Fitting a minibinder to a Lactococcus phage protein

How does a small protein grip a surface that is partly oily and partly charged? Our site, on a phage protein from Lactococcus, mixes hydrophobic side chains with acids and bases. A binder must cover the former without stranding the latter away from water.

The target's sequence is MTPKQKLLNDIKEGMTNGSVTLSVDIVIPDMPRKETVINHRDNFLVKHDYYEKAYDDSLRLLTNSEIRIASYRIGTNYVEVPE

We start from this 68-residue minibinder: MSEPRRELLAFIEEILRNPERFEGEHRVAFLARLARAHREATGKPPEFPRGGRDLRSVRALYERLRAE

Predicted structure:
Amino acid sequence: MTPKQKLLNDIKEGMTNGSVTLSVDIVIPDMPRKETVINHRDNFLVKHDYYEKAYDDSLRLLTNSEIRIASYRIGTNYVEVPE
Amino acid sequence: MSEPRRELLAFIEEILRNPERFEGEHRVAFLARLARAHREATGKPPEFPRGGRDLRSVRALYERLRAE
Repeated sequence: MTPKQKLLNDIKEGMTNGSVTLSVDIVIPDMPRKETVINHRDNFLVKHDYYEKAYDDSLRLLTNSEIRIASYRIGTNYVEVPE
Repeated sequence: MSEPRRELLAFIEEILRNPERFEGEHRVAFLARLARAHREATGKPPEFPRGGRDLRSVRALYERLRAE
């Protein structure tokens, strides 16, 4: 299972298991700290569809492969994404 | 003032003029462009005086760059 497939599956599971927030930590080149994008469950489907279209199988942005999702948390489920 | 520095300041002005767009994935894209433009203009990654990457921090960075 690719990191992208796992993220998308975890978001789908979050829709059905009552998770309230999705927190995604993004590495941006030349920034000293990761950027966190937080979404409430009302946006889970929108974010699922966005990540499906915008990121590759390794969770690097298709338009700039230096930008990547390094980790995410949905409810109590925390996942680190391999480089 | 060098051309890369003018372009950096102009881009920061665009961010500050469009505060409603400085959220979520748009913020990630803006920060990525800002970091690249800042390195091109100064040779260094951006330093945010207030410790964060919110609009107050972006404005503080802008004012510091203008004063230099």

Every structure and outcome here is a model's prediction, untested by experiment. Each variant is made from the best design so far, the incumbent, and compared with it.

We begin with Gly52 to Ile, in a binder loop that grazes the target's Arg33. The change is predicted to be harmful. No reliable bound structure emerges; perhaps the loop needs glycine's flexibility.

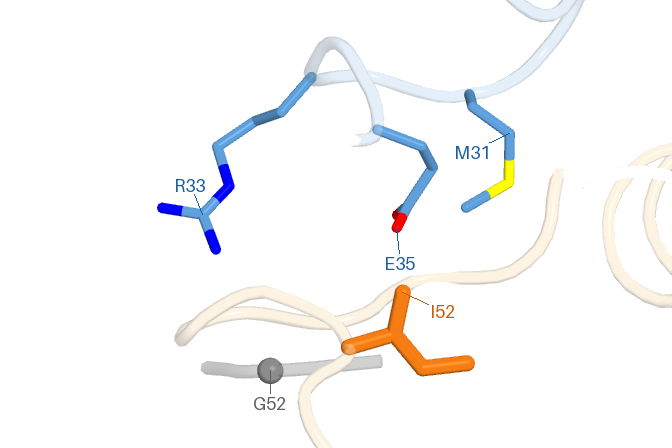
Gly52 to Ile near target Met31, Arg33 and Glu35, with the old side chain gray, the new one orange and target residues blue. Only one of the repeated predictions is pictured each time, with dashes for its possible hydrogen bonds; some don't hold up in repeat predictions, and the text doesn't count them.

Next come Ala35 to Leu, Arg36 to Gln and Pro46 to Ser. The alanine rests on target Asp30 and Met31, the arginine brushes Asn64, and the proline lies against Met31. Predicted affinity decreases sharply, and the binder's placement becomes uncertain. Leucine may overfill the alanine's space, but we cannot separate the three effects.

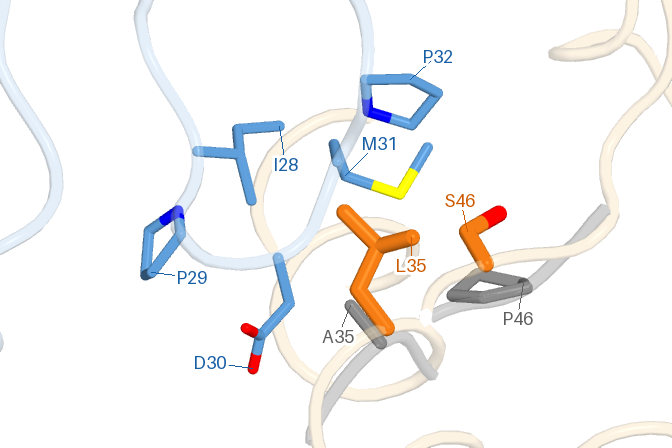
Ala35 to Leu and Pro46 to Ser, overlaid on the earlier pose, beside target Ile28 through Pro32.

Now we pair Glu25 to Leu with Phe48 to Trp. The glutamate, on the binder's second helix, forms a salt bridge with target Lys47, packs against Tyr50 and hydrogen-bonds to Tyr51; the loop phenylalanine touches target Met31. The pair is computed to be unfavorable, with no dependable docking. Leucine cannot make those polar bonds, though tryptophan's bulk could also matter.

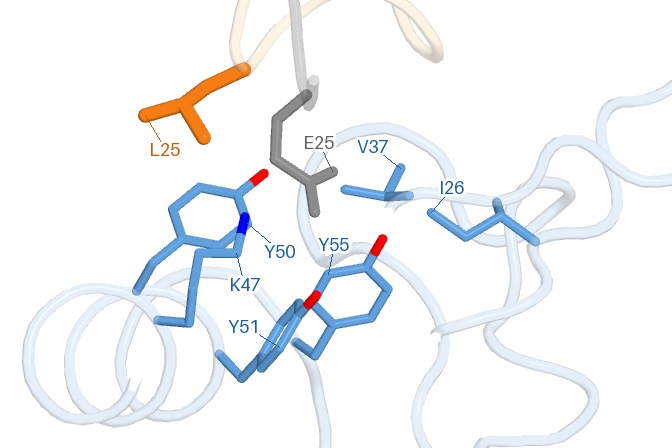
Glu25 to Leu, overlaid on the earlier pose, near target Lys47, Tyr50 and Tyr51.

What about Glu25 to Asp alone, shortening the acid that meets those three target residues? This is predicted to be harmless, though no improvement, so the incumbent stays. Aspartate keeps the salt bridge and the Tyr50 contact, losing the Tyr51 bond but touching target Val37. Apparently a shorter acid suffices.

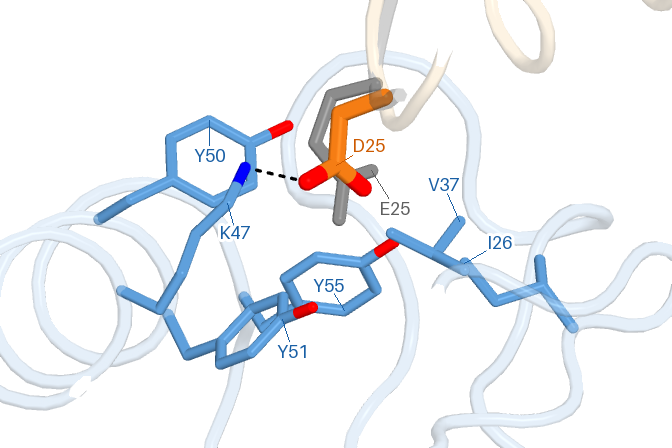
Glu25 to Asp near target Val37, Lys47, Tyr50 and Tyr51.

Glu25 to Gln keeps the length but removes the charge facing target Lys47. Predicted affinity decreases. Only the packing on target Tyr50 survives, suggesting that a neutral amide cannot stand in for the carboxylate.

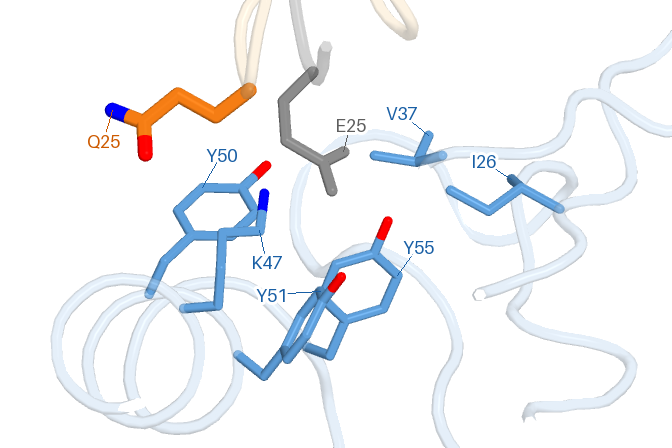
Glu25 to Gln near target Lys47, Tyr50 and Tyr51.

Glu25 to Lys reverses the charge in that same salt bridge. It is predicted to diminish binding. The lysine only skims target Tyr50, probably repelled by Lys47, and a new contact between binder Val28 and target Ile67 does not compensate.

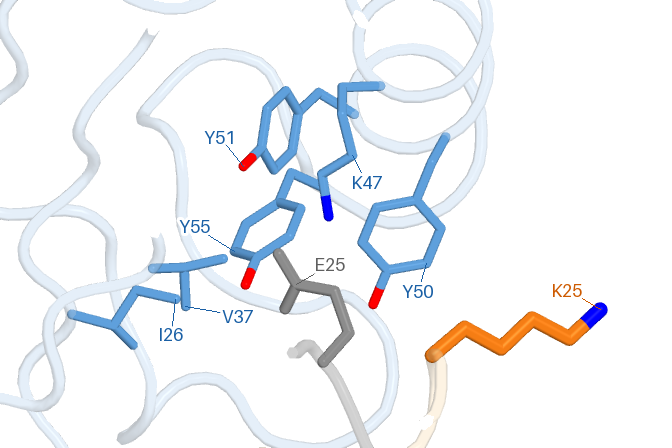
Glu25 to Lys near target Lys47, Tyr50 and Tyr51.

Farther along the helix, we combine Leu31 to Pro, Ala35 to Val and Arg39 to Lys. The leucine lies on target Ile28 and Glu35, the alanine on Asp30 and Met31, and the arginine pairs with Asp30. The set is computed to be highly unfavorable, leaving no trustworthy complex. Proline within a helix is a natural suspect, since it cannot donate a backbone hydrogen bond.

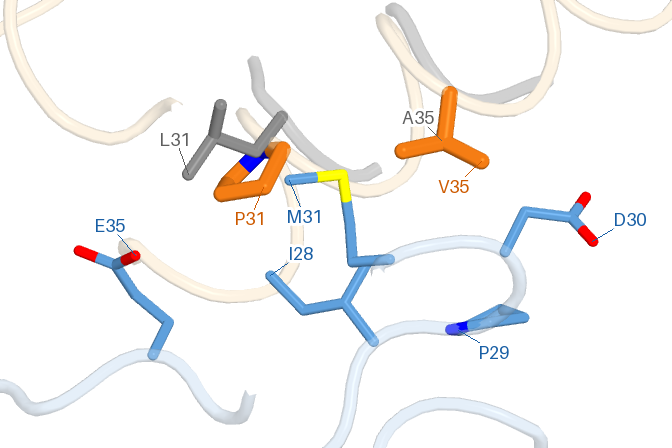
Leu31 to Pro and Ala35 to Val, overlaid on the earlier pose, near target Ile28, Asp30, Met31 and Glu35.

Glu25 to Gly removes the side chain that engages target Lys47 and both tyrosines. This is predicted to be harmful. Binder Arg53 gains a hydrogen bond to the backbone of target Arg33, but glycine hardly reaches Tyr50. Once more, the missing acid is the likely cost.

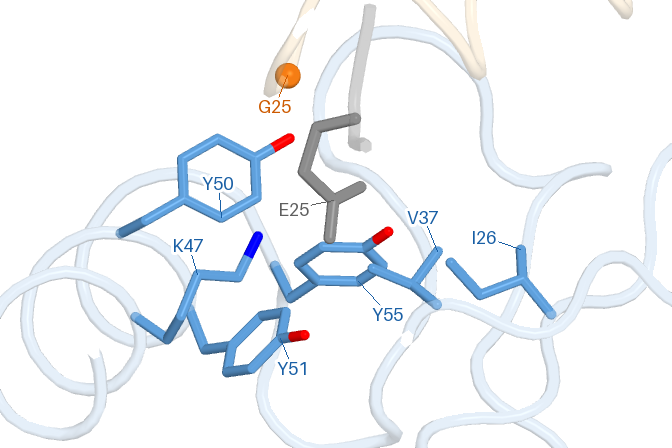
Glu25 to Gly near target Lys47, Tyr50 and Tyr51.

Consider Arg53 to Ser, in the binder's loop. The arginine packs on target Met31, bonds to the Lys34 backbone and pairs with Glu35, while sitting close to the positive Arg33. The change is predicted to boost binding, and this variant becomes the incumbent. Serine makes just a hydrogen bond to target Glu35, and binder Leu31 slips off target Ile28. Relief from charge repulsion may outweigh the lost contacts.

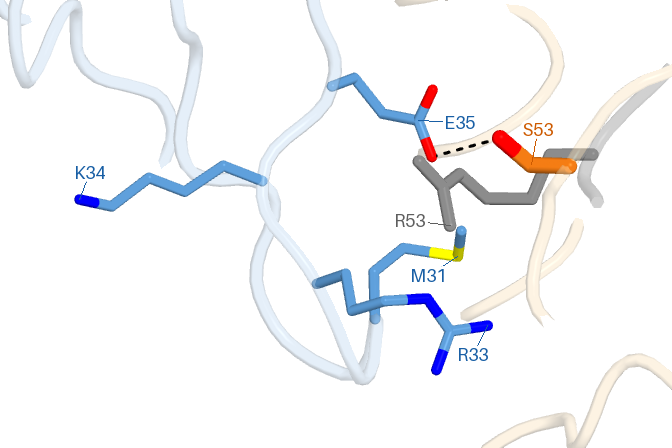
Arg53 to Ser near target Met31, Arg33, Lys34 and Glu35.

On that background we try Glu25 to Asp, Ala32 to Val and Pro46 to Glu. The glutamate still engages target Lys47 and the tyrosines; the alanine grazes target Ile28 and Ile67, and the proline skirts Asp30 through Pro32. Predicted affinity decreases steeply. Aspartate keeps the salt bridge, valine packs on both isoleucines and binder Arg36 pairs with target Asp30. However, Glu46 scarcely touches target Pro32, and the bonds to target Tyr51 and from Ser53 to Glu35 disappear. Since aspartate was tolerated earlier, suspicion falls on its companions.

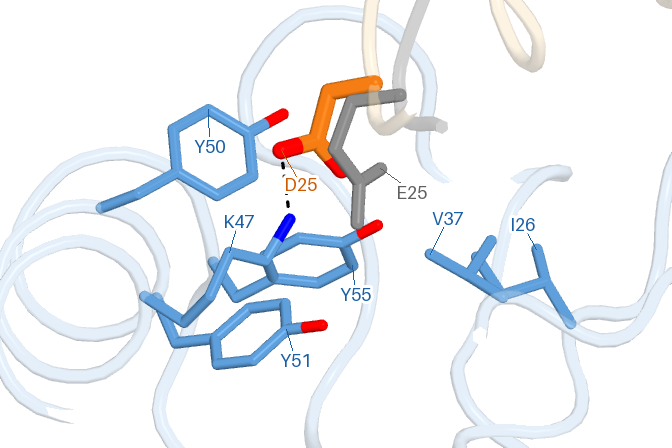
Glu25 to Asp near target Lys47, Tyr50 and Tyr51.

Next are Ala32 to Ser and Ala35 to Pro, replacing helix alanines near target Ile28 and Ile67 and against Asp30 and Met31, respectively. Together they are predicted to be very harmful. Serine touches Ile67, while proline keeps only Asp30. Binder Pro45 and Phe48 gain contacts, but Val28 leaves target Ile28 and Arg27 loses its bond to the target's Thr36 backbone. A distorted helix could explain such scattered shifts.

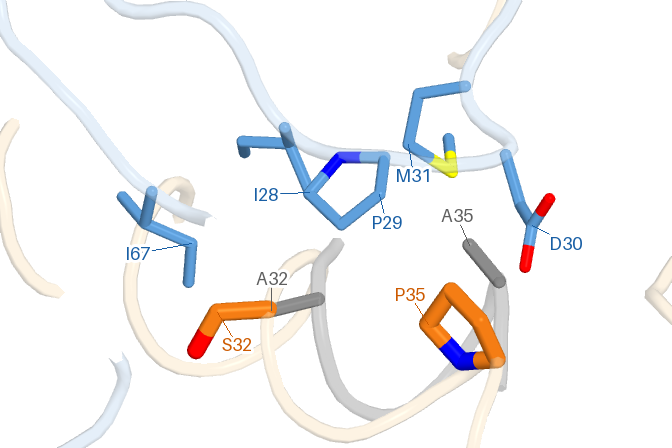
Ala35 to Pro and Ala32 to Ser near target Ile28, Asp30, Met31 and Ile67.

Now take Glu25 to Asp, Ala29 to Pro and Pro46 to Leu. The glutamate has its usual partners, the alanine has no lasting target contact, and the proline lightly touches target Asp30 through Pro32. The combination is computed to be favorable, and all three changes carry forward. Aspartate holds target Lys47, Val37 and both tyrosines, while Pro29 stays clear. Leu46 packs on target Met31 and forms a backbone-to-backbone hydrogen bond with Asp30, plausibly using the amide hydrogen that proline lacks. Binder Val28, Leu31 and Glu47 also pick up target Ile67, Ile28 and Pro32, respectively. No single change can claim the gain.

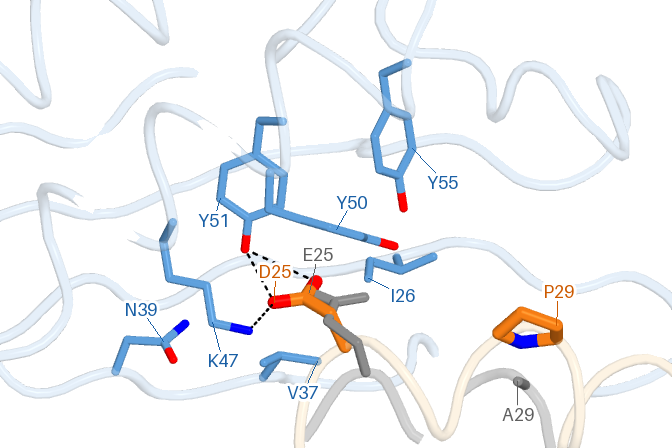
Glu25 to Asp and Ala29 to Pro, with target Val37, Lys47, Tyr50 and Tyr51.

We then make Asp25 to Glu and Val28 to Ala. The aspartate pairs with target Lys47, and the valine nestles among target Ile26, Ile28 and Ile67. These changes are predicted to diminish binding greatly. Glutamate holds only target Tyr50, and alanine hardly reaches the isoleucines. Binder Pro29 meets target Leu61, but Arg27 releases Thr36. Because glutamate served earlier, the lost hydrophobic packing seems the likelier cause.

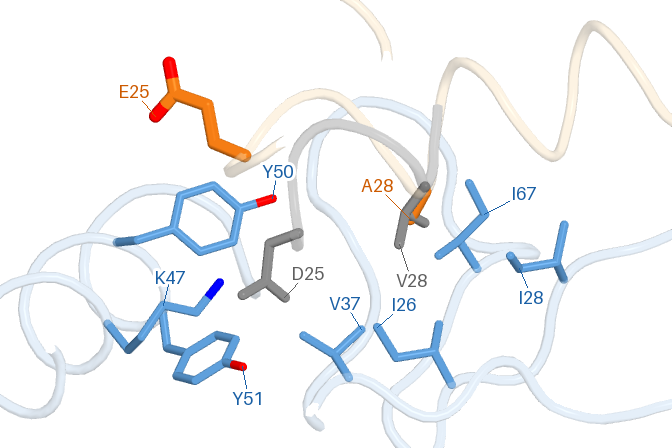
Asp25 to Glu and Val28 to Ala near target Ile26, Ile28, Lys47, Tyr50 and Ile67.

Arg27 to Ile replaces a helix residue that pairs with target Glu35 and bonds to the Thr36 backbone. Predicted affinity decreases. Isoleucine finds no stable partner, although binder Glu47 gains a salt bridge to target Arg33. This spot seems to need arginine's reach and polar tip.

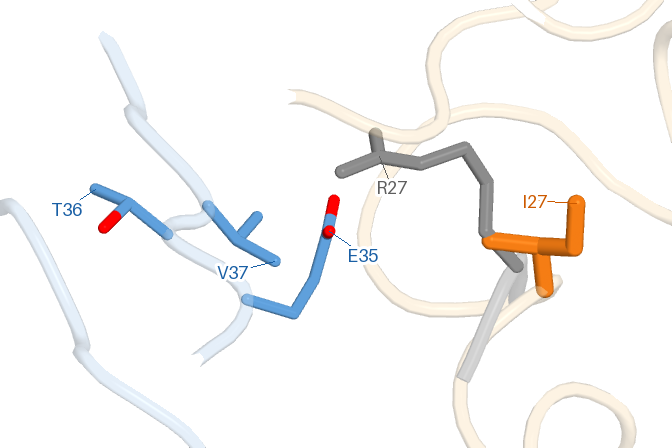
Arg27 to Ile near target Glu35, Thr36 and Val37.

Here we combine Ala32 to Phe, Arg36 to Met and Pro49 to Met. The alanine touches target Ile67, while the arginine and proline graze target Asp30 and Arg33, respectively. The result is computed to be unfavorable. Phe32 covers target Ile28, Pro29 and Ile67, Met36 packs on Asp30, and Met49 makes a backbone hydrogen bond to Arg33. Yet binder Ala35 and Leu46 lose their hold on Asp30, and Pro45 leaves target Pro32. The added bulk may pry established contacts apart.

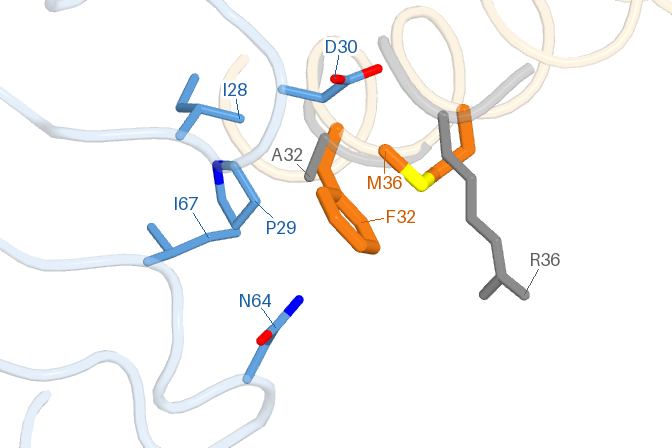
Ala32 to Phe and Arg36 to Met near target Ile28, Pro29, Asp30 and Ile67.

Asn18 to Arg and Asp54 to Ser alter binder loop residues with no persistent target contact. The pair is predicted to be helpful, and both changes join the incumbent. Neither new residue engages the target steadily, so the contacts do not explain the gain.

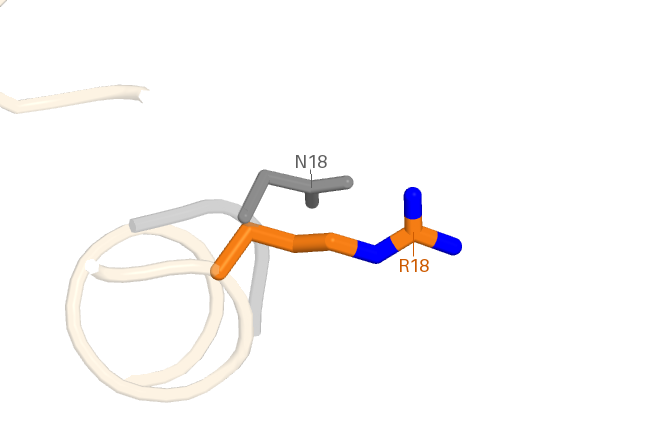
Asn18 to Arg, with no target residue close enough to draw.

Arg39 to Lys, now alone, swaps the base that pairs with target Asp30. Predicted affinity is essentially unchanged, and arginine stays. Lysine preserves both packing and salt bridge, suggesting that either base serves.

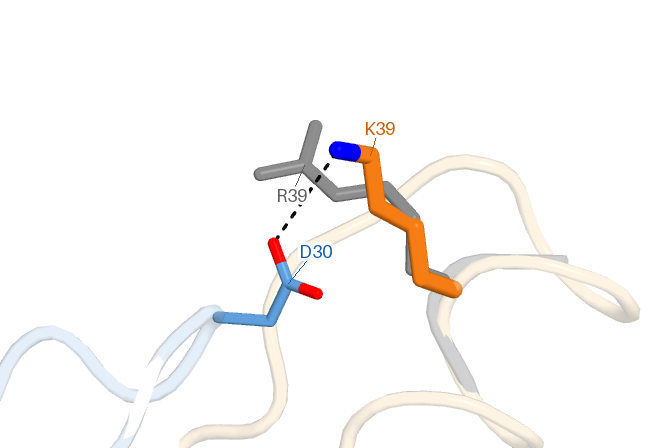
Arg39 to Lys beside target Asp30.

Arg50 to Glu reverses a binder loop charge that only brushes target Arg33. It is predicted to be harmless but no better, and the incumbent stands. Glutamate is just as peripheral, presumably too loosely engaged for its charge to matter.

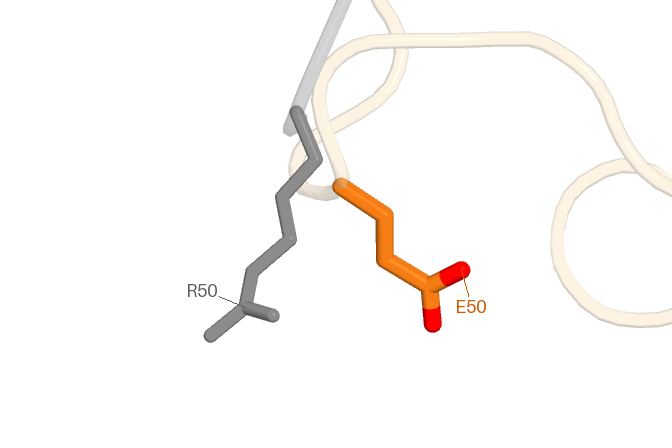
Arg50 to Glu, with no target residue close enough to draw.

The best design thus carries Asn18 to Arg, Glu25 to Asp, Ala29 to Pro, Pro46 to Leu, Arg53 to Ser and Asp54 to Ser. It is predicted to bind far better than the start, with a confidently modelled interface.

Its sequence is MSEPRRELLAFIEEILRRPERFEGDHRVPFLARLARAHREATGKPLEFPRGGSSLRSVRALYERLRAE

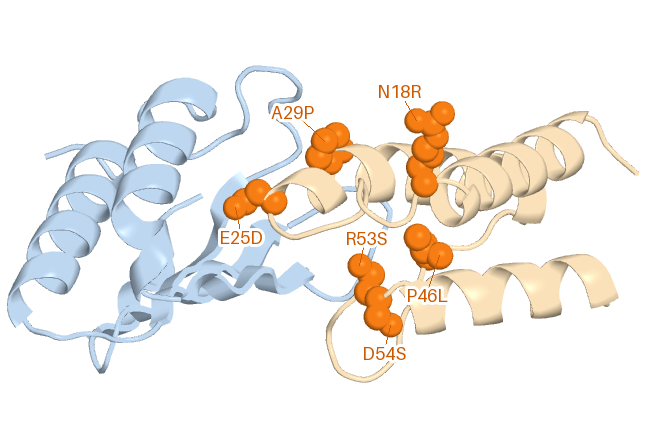
The final complex, with the target pale blue, the binder pale orange and side chains that differ from the start as orange spheres.

So what does this target want? Along the binder's helix, the predictions favor an acid at 25 for target Lys47, arginine at 27 for Glu35 and Thr36, and either arginine or lysine at 39 for Asp30. Between these charges, binder Val28 and Leu31 cover the target's isoleucines, with small alanines at 32 and 35. In the binder's loop, they favor Leu46 and Phe48 against target Met31, glycine at 52, and serine at 53 bonding to target Glu35.

They argue against a neutral or positive residue at binder position 25, isoleucine at 27 or 52, and arginine at 53 beside the target's Arg33. More tentatively, because these changes came in groups, they discourage shrinking binder Val28, enlarging the alanines at 32 and 35, or putting proline at 31 or 35.